Tuning a minibinder against dephospho-CoA kinase

The binder covered a largely helical surface of dephospho-CoA kinase from the Terrabacteria group, where hydrophobic patches lay among polar and charged side chains. This enzyme catalyses the last step of coenzyme A synthesis.

Target sequence: MNNHTRIIGLTGGIGTGKTTVSNYLASQYQLPVLDADIFAREAVQTGSPILREIFERYGDRVKLPNNHLNRQALGEIIFNNTAEKRWLESKIHPYVRSRFSEELAQLDINTIVFVIPLLFEANLTHLVTEIWVVSCDRAQQIQRLQQRNGLTTAQAINRIDSQIPLAEKIAKADVALDNNSTLEKLFIQIDEALKRKDTELN

Starting binder, 85 residues: MSLRPIVEDFSEELFDLLDLVKIFRKKKKSAKAIQILFFQLKKYVLDDKPNDKAIEVLELLLDIYKEQGMDTKEVEEEIKEVKSR

All structures and binding outcomes here were computed, and none was measured. Each candidate carried one or more swaps in the binder and was compared with the template, the best design up to that point.

Per the model, K43->T probably impaired recognition of the target. The lysine, in the binder's second helix, had formed a salt bridge with target D35 and rested against I38. Threonine is short and uncharged, so it may have lacked the reach, but the candidate had no reliable pose to confirm this.

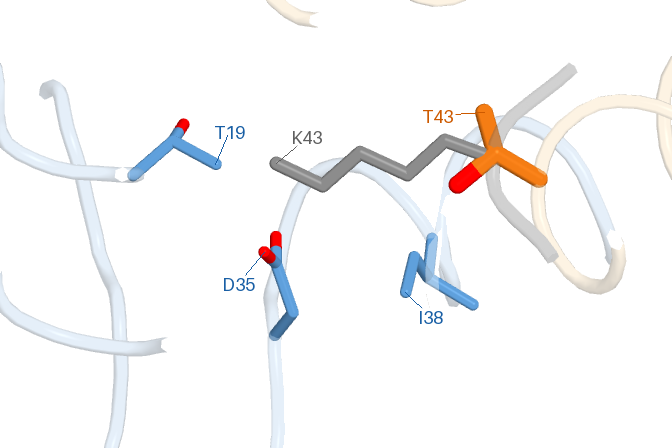
K43->T near target T19, D35 and I38, with the old side chain gray, the new one orange and target residues blue. Dashes in these pictures mark polar contacts in a single prediction; some don't hold up in repeat predictions, and the text doesn't count them.

With L46->E, the binder was predicted to bind less tightly. This loop leucine had leaned on target I38 and R41. Glutamate gave up hydrophobic surface for a charge, though with the pose uncertain the cause remained open.

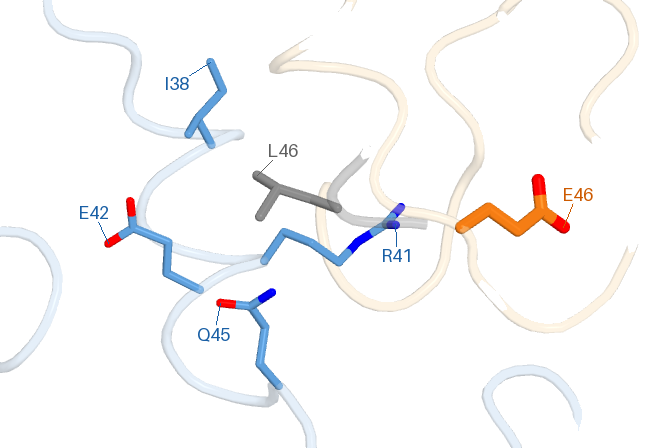
L46->E laid onto the earlier pose, near target I38, R41, E42 and Q45.

After L3->Q/F24->H/L46->Y, predicted affinity was on a par with the template, which stayed in place. Binder L3 had nestled among target I78, L88, E89 and I92, F24 against Y24, and L46 against I38 and R41. The candidate could not be placed with confidence, so the tie was weak evidence that any one swap was harmless.

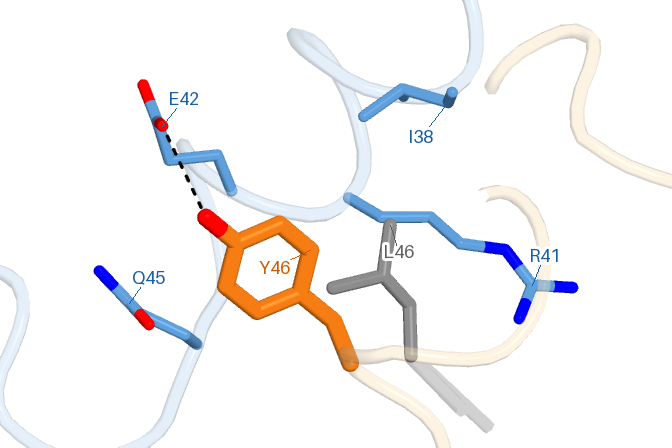
L46->Y beside target I38, R41, E42 and Q45.

Scoring placed L3->Y/E8->Q/I23->R below the template in predicted binding. Besides enlarging L3, the swaps altered binder E8, which had a backbone hydrogen bond with target R41, and put a charge at I23, which had touched hydrophobic L183 and F187. Crowding or a buried charge could have hurt, but no dependable pose emerged and no swap could be singled out.

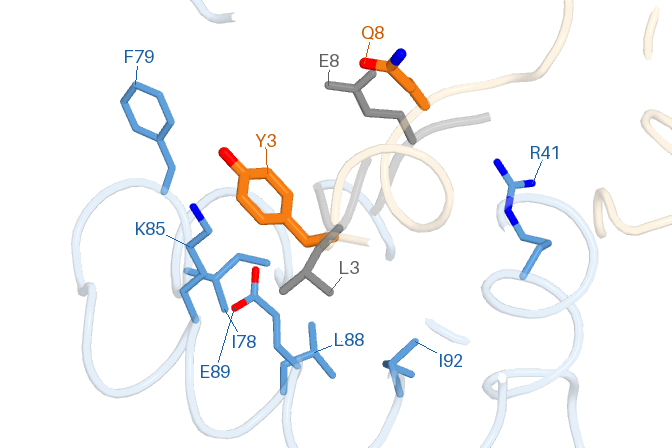
L3->Y/E8->Q with target R41, I78, F79, L88, E89 and I92.

My read on the prediction for K32->E was a probable gain in affinity, and it became the template. The lysine, in the second helix, had touched target S27 and hydrogen-bonded to Q28, whereas glutamate kept only S27. Elsewhere, binder E13 gained a hydrogen bond to target T19 and F24 reached S27, while K43 lost its salt bridge. The benefit may have come from this wider resettling.

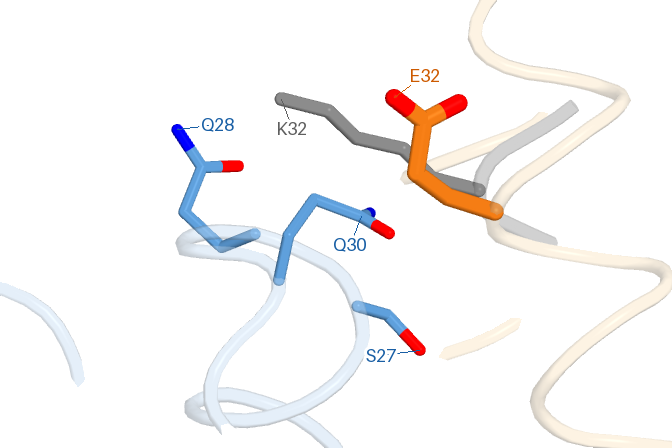
K32->E beside target S27, Q28 and Q30.

The model suggested that Q35->L weakened recognition. In the template, this glutamine only grazed target A26, S27 and Q30. Leucine settled against S27, but binder F24 lost its contact there and L46 lost a backbone hydrogen bond to target R71. A greasy side chain seemed a poor match for this polar edge.

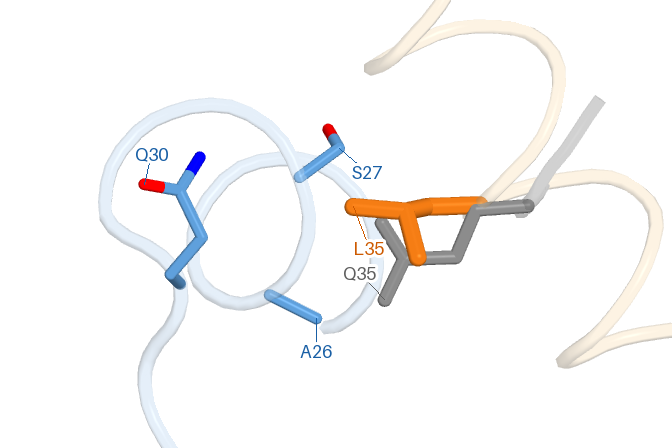
Q35->L beside target A26, S27 and Q30.

With E32->L, the modelled binder appeared to bind far less tightly. Glutamate had lain against target S27, and the leucine version yielded no trustworthy pose. Since both lysine and glutamate had supported a defined complex, the position probably needed a polar side chain more than one particular charge.

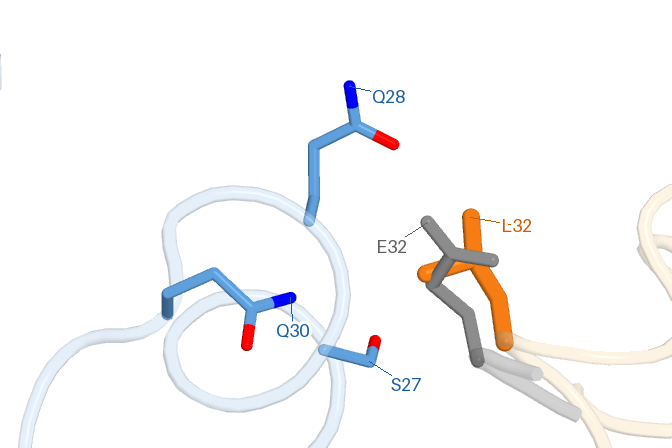
E32->L beside target S27, Q28 and Q30.

After L18->K/L46->M/E78->L, the binder showed a predicted gain in affinity, and all three swaps entered the template. Binder positions 18 and 78 had no lasting target contact before or after. L46 had touched target R41 and Q45, with backbone hydrogen bonds to R41 and R71. Methionine kept the R41 contacts and lay against I38 instead, and binder K43 regained its bridge to D35. A flexible side chain may have fitted better, but the credit belonged to the set.

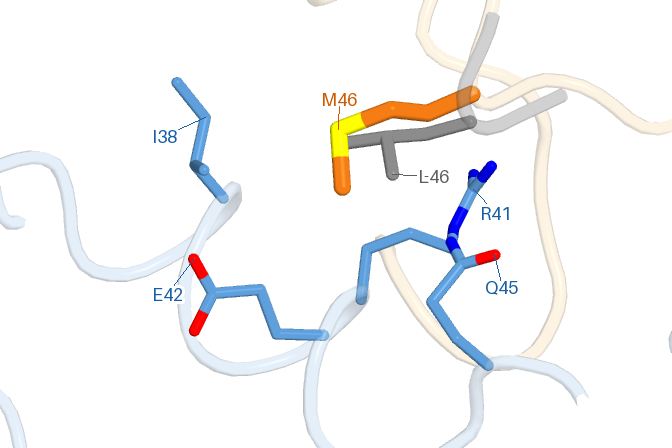
L46->M among target I38, R41, E42 and Q45.

Scoring put A33->K far above the template in predicted binding, and it was carried forward. Alanine, in the second helix, had made no steady contact. Lysine lay along target Q28 and hydrogen-bonded to it, and added a backbone hydrogen bond with S27. Binder E12 also bonded to the backbone of target G15, and D16 met T19. The long polar side chain plausibly anchored this edge. The gain came despite binder E13 nearing the like-charged target D37 and K43 losing its bridge again, so that bridge alone was unlikely to explain the threonine result.

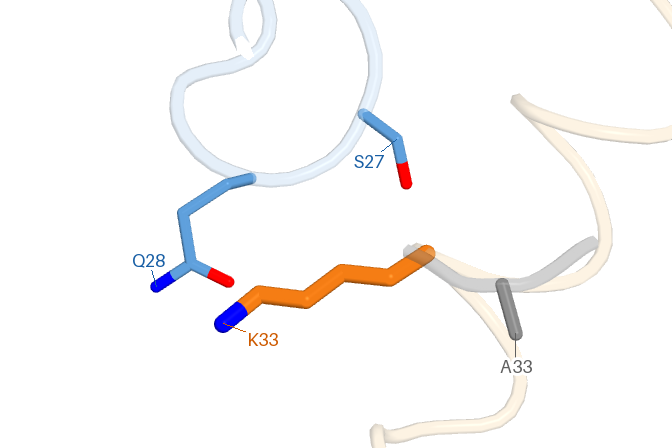
A33->K beside target S27 and Q28, with the old binder laid onto the new pose.

For Q40->A, the prediction pointed to a large loss in affinity. This second-helix glutamine had hydrogen-bonded to target N23 and fitted against N23 and A26. Alanine held neither, and the pose shifted, taking binder F10, E12 and E13 out of contact with target I38, G15 and T19. Q40 seemed to help seat the whole binder.

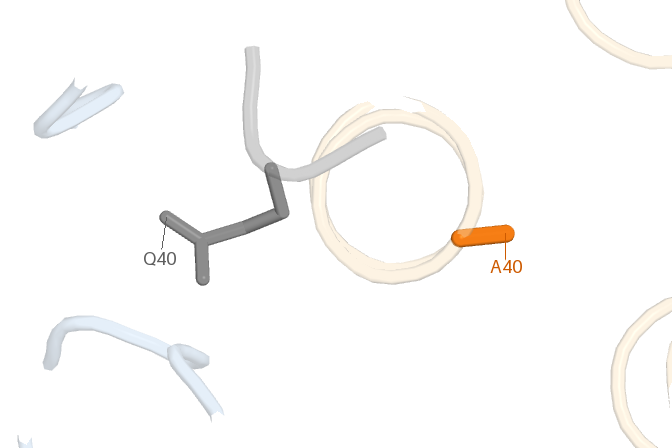
Q40->A, with the old binder laid onto the new pose.

Per the model, Q40->E probably left recognition intact, and the template kept its glutamine. Glutamate lost target N23 but still touched A26, while binder D48 gained a hydrogen bond to target H68. Read alongside the alanine result, this suggested that a side chain of glutamine's size mattered more than its particular hydrogen bond.

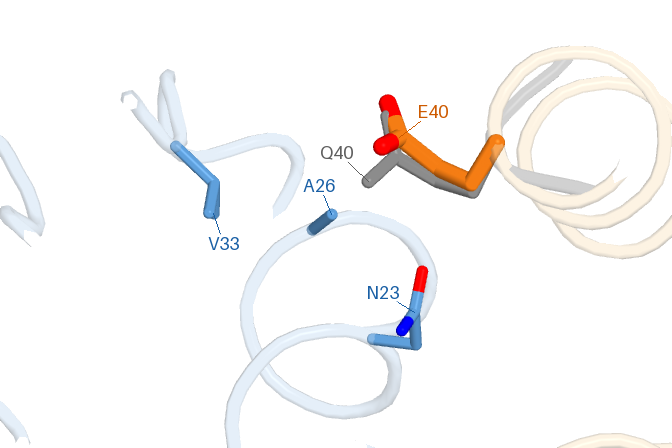
Q40->E near target N23, A26 and V33.

With Y44->D, predicted binding became far weaker. The binder's tyrosine had spanned target T19 and I38 and hydrogen-bonded to N23. Aspartate kept none of this, and binder R4 and F10 both lost hold of target D37, although new contacts arose elsewhere. Removing the ring probably left a gap, and a negative charge near target D35 may have added to the cost.

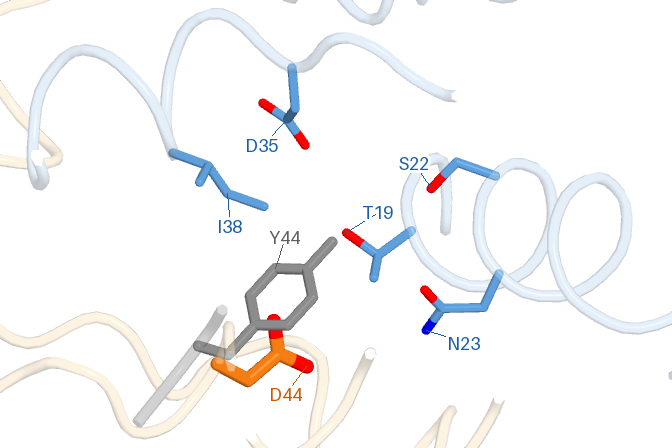
Y44->D among target T19, S22, N23, D35 and I38.

After S2->N, computed affinity stayed about even, and the swap was not kept. Both small polar residues, near the binder's N-terminus, touched target L118. Salt bridges from binder R4 to target D37 and from K26 to E184 disappeared at little apparent cost.

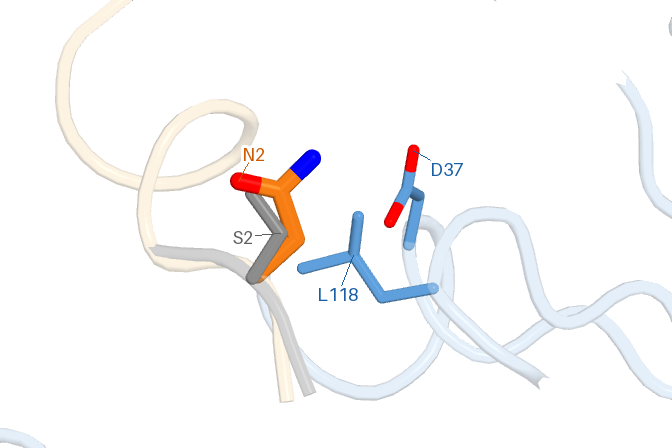
S2->N near target D37 and L118.

Scoring ranked M1->K/S2->Y/Y44->N far below the template in predicted binding. Binder M1 had rested on target H93 and V96, whereas lysine bonded to the backbone of S162. Tyrosine at position 2 kept L118 and added H93. Asparagine at 44 lost the ring's contacts, as aspartate had, making it a likely contributor, though its share could not be separated.

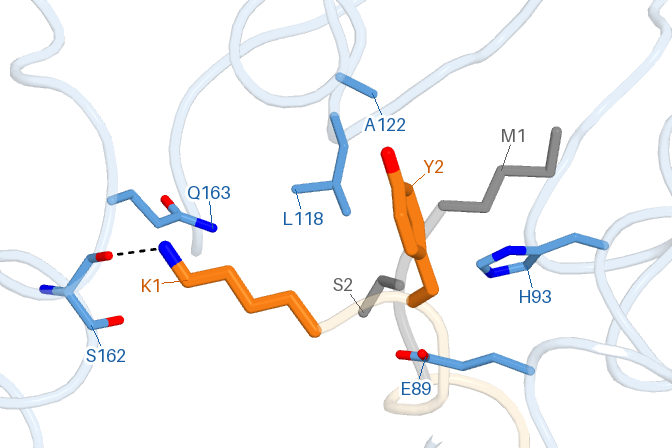
M1->K/S2->Y near target H93, L118 and S162, with the old binder laid onto the new pose.

My reading of the model for Y44->S was a probable loss in affinity. Serine retained a hydroxyl but made no steady contact with target T19, N23 or I38. Because even this neutral swap hurt, the missing ring was the likely common problem, and the milder loss was consistent with an extra penalty for aspartate's charge.

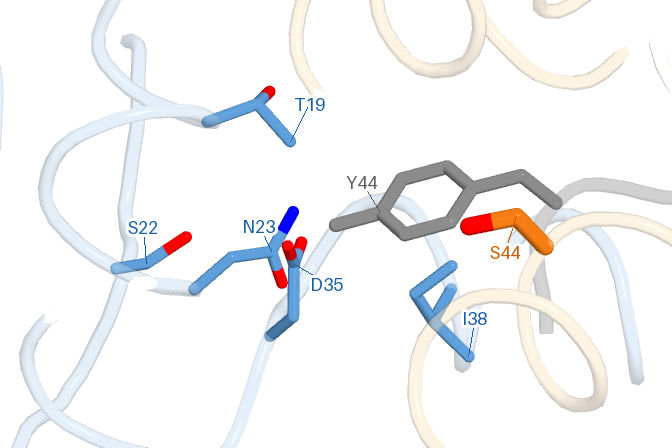
Y44->S among target T19, S22, N23, D35 and I38.

The model indicated that M46->E probably left recognition unchanged, so methionine stayed. In this template it touched target E42. Glutamate formed a salt bridge with target R41 while binder D47 lost its own, apparently an even trade. Glutamate here had been unfavorable in the starting design, so its effect seemed to depend on the rest of the binder.

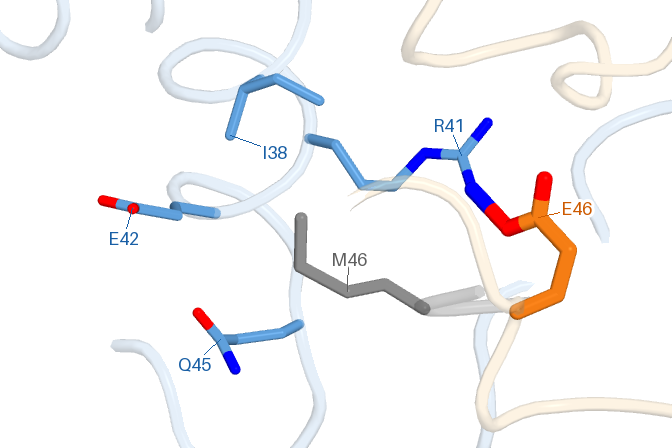
M46->E among target I38, R41, E42 and Q45.

The best design carried L18->K/K32->E/A33->K/L46->M/E78->L. It had a confidently modelled interface and was predicted to bind far better than the start.

Final sequence: MSLRPIVEDFSEELFDLKDLVKIFRKKKKSAEKIQILFFQLKKYVMDDKPNDKAIEVLELLLDIYKEQGMDTKEVEELIKEVKSR

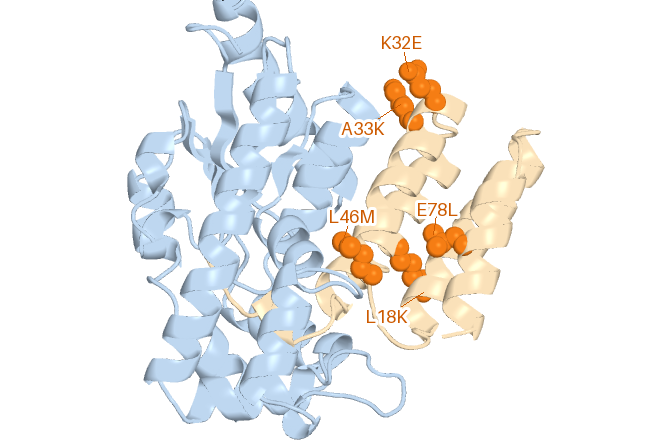
The final complex, with the target pale blue, the binder pale orange and side chains that differ from the start as orange spheres.

On this target, the predictions favored a second helix with a large aromatic at binder position 44, spanning target T19, N23 and I38, and glutamine or glutamate at 40, beside A26. Along the polar edge of target S27, Q28 and Q30, they favored glutamate at binder 32, glutamine at 35 and especially lysine at 33. Lysine was preferred to threonine at 43, while the loop position 46 was more tolerant, depending on context.

The modelled interface also rested on hydrophobic binder residues, although no single swap tested them: L3, I6 and V7 on the patch around target L74, I78, L88 and I92, and L20, I23 and F24 around target Y24, L183 and F187. Acidic binder residues D16, D19, D47 and D48 paired with target R148, R41 and R71. The predictions argued against shrinking binder positions 40 and 44, placing leucine at 32 or 35, and judging a swap by a single salt bridge gained or lost.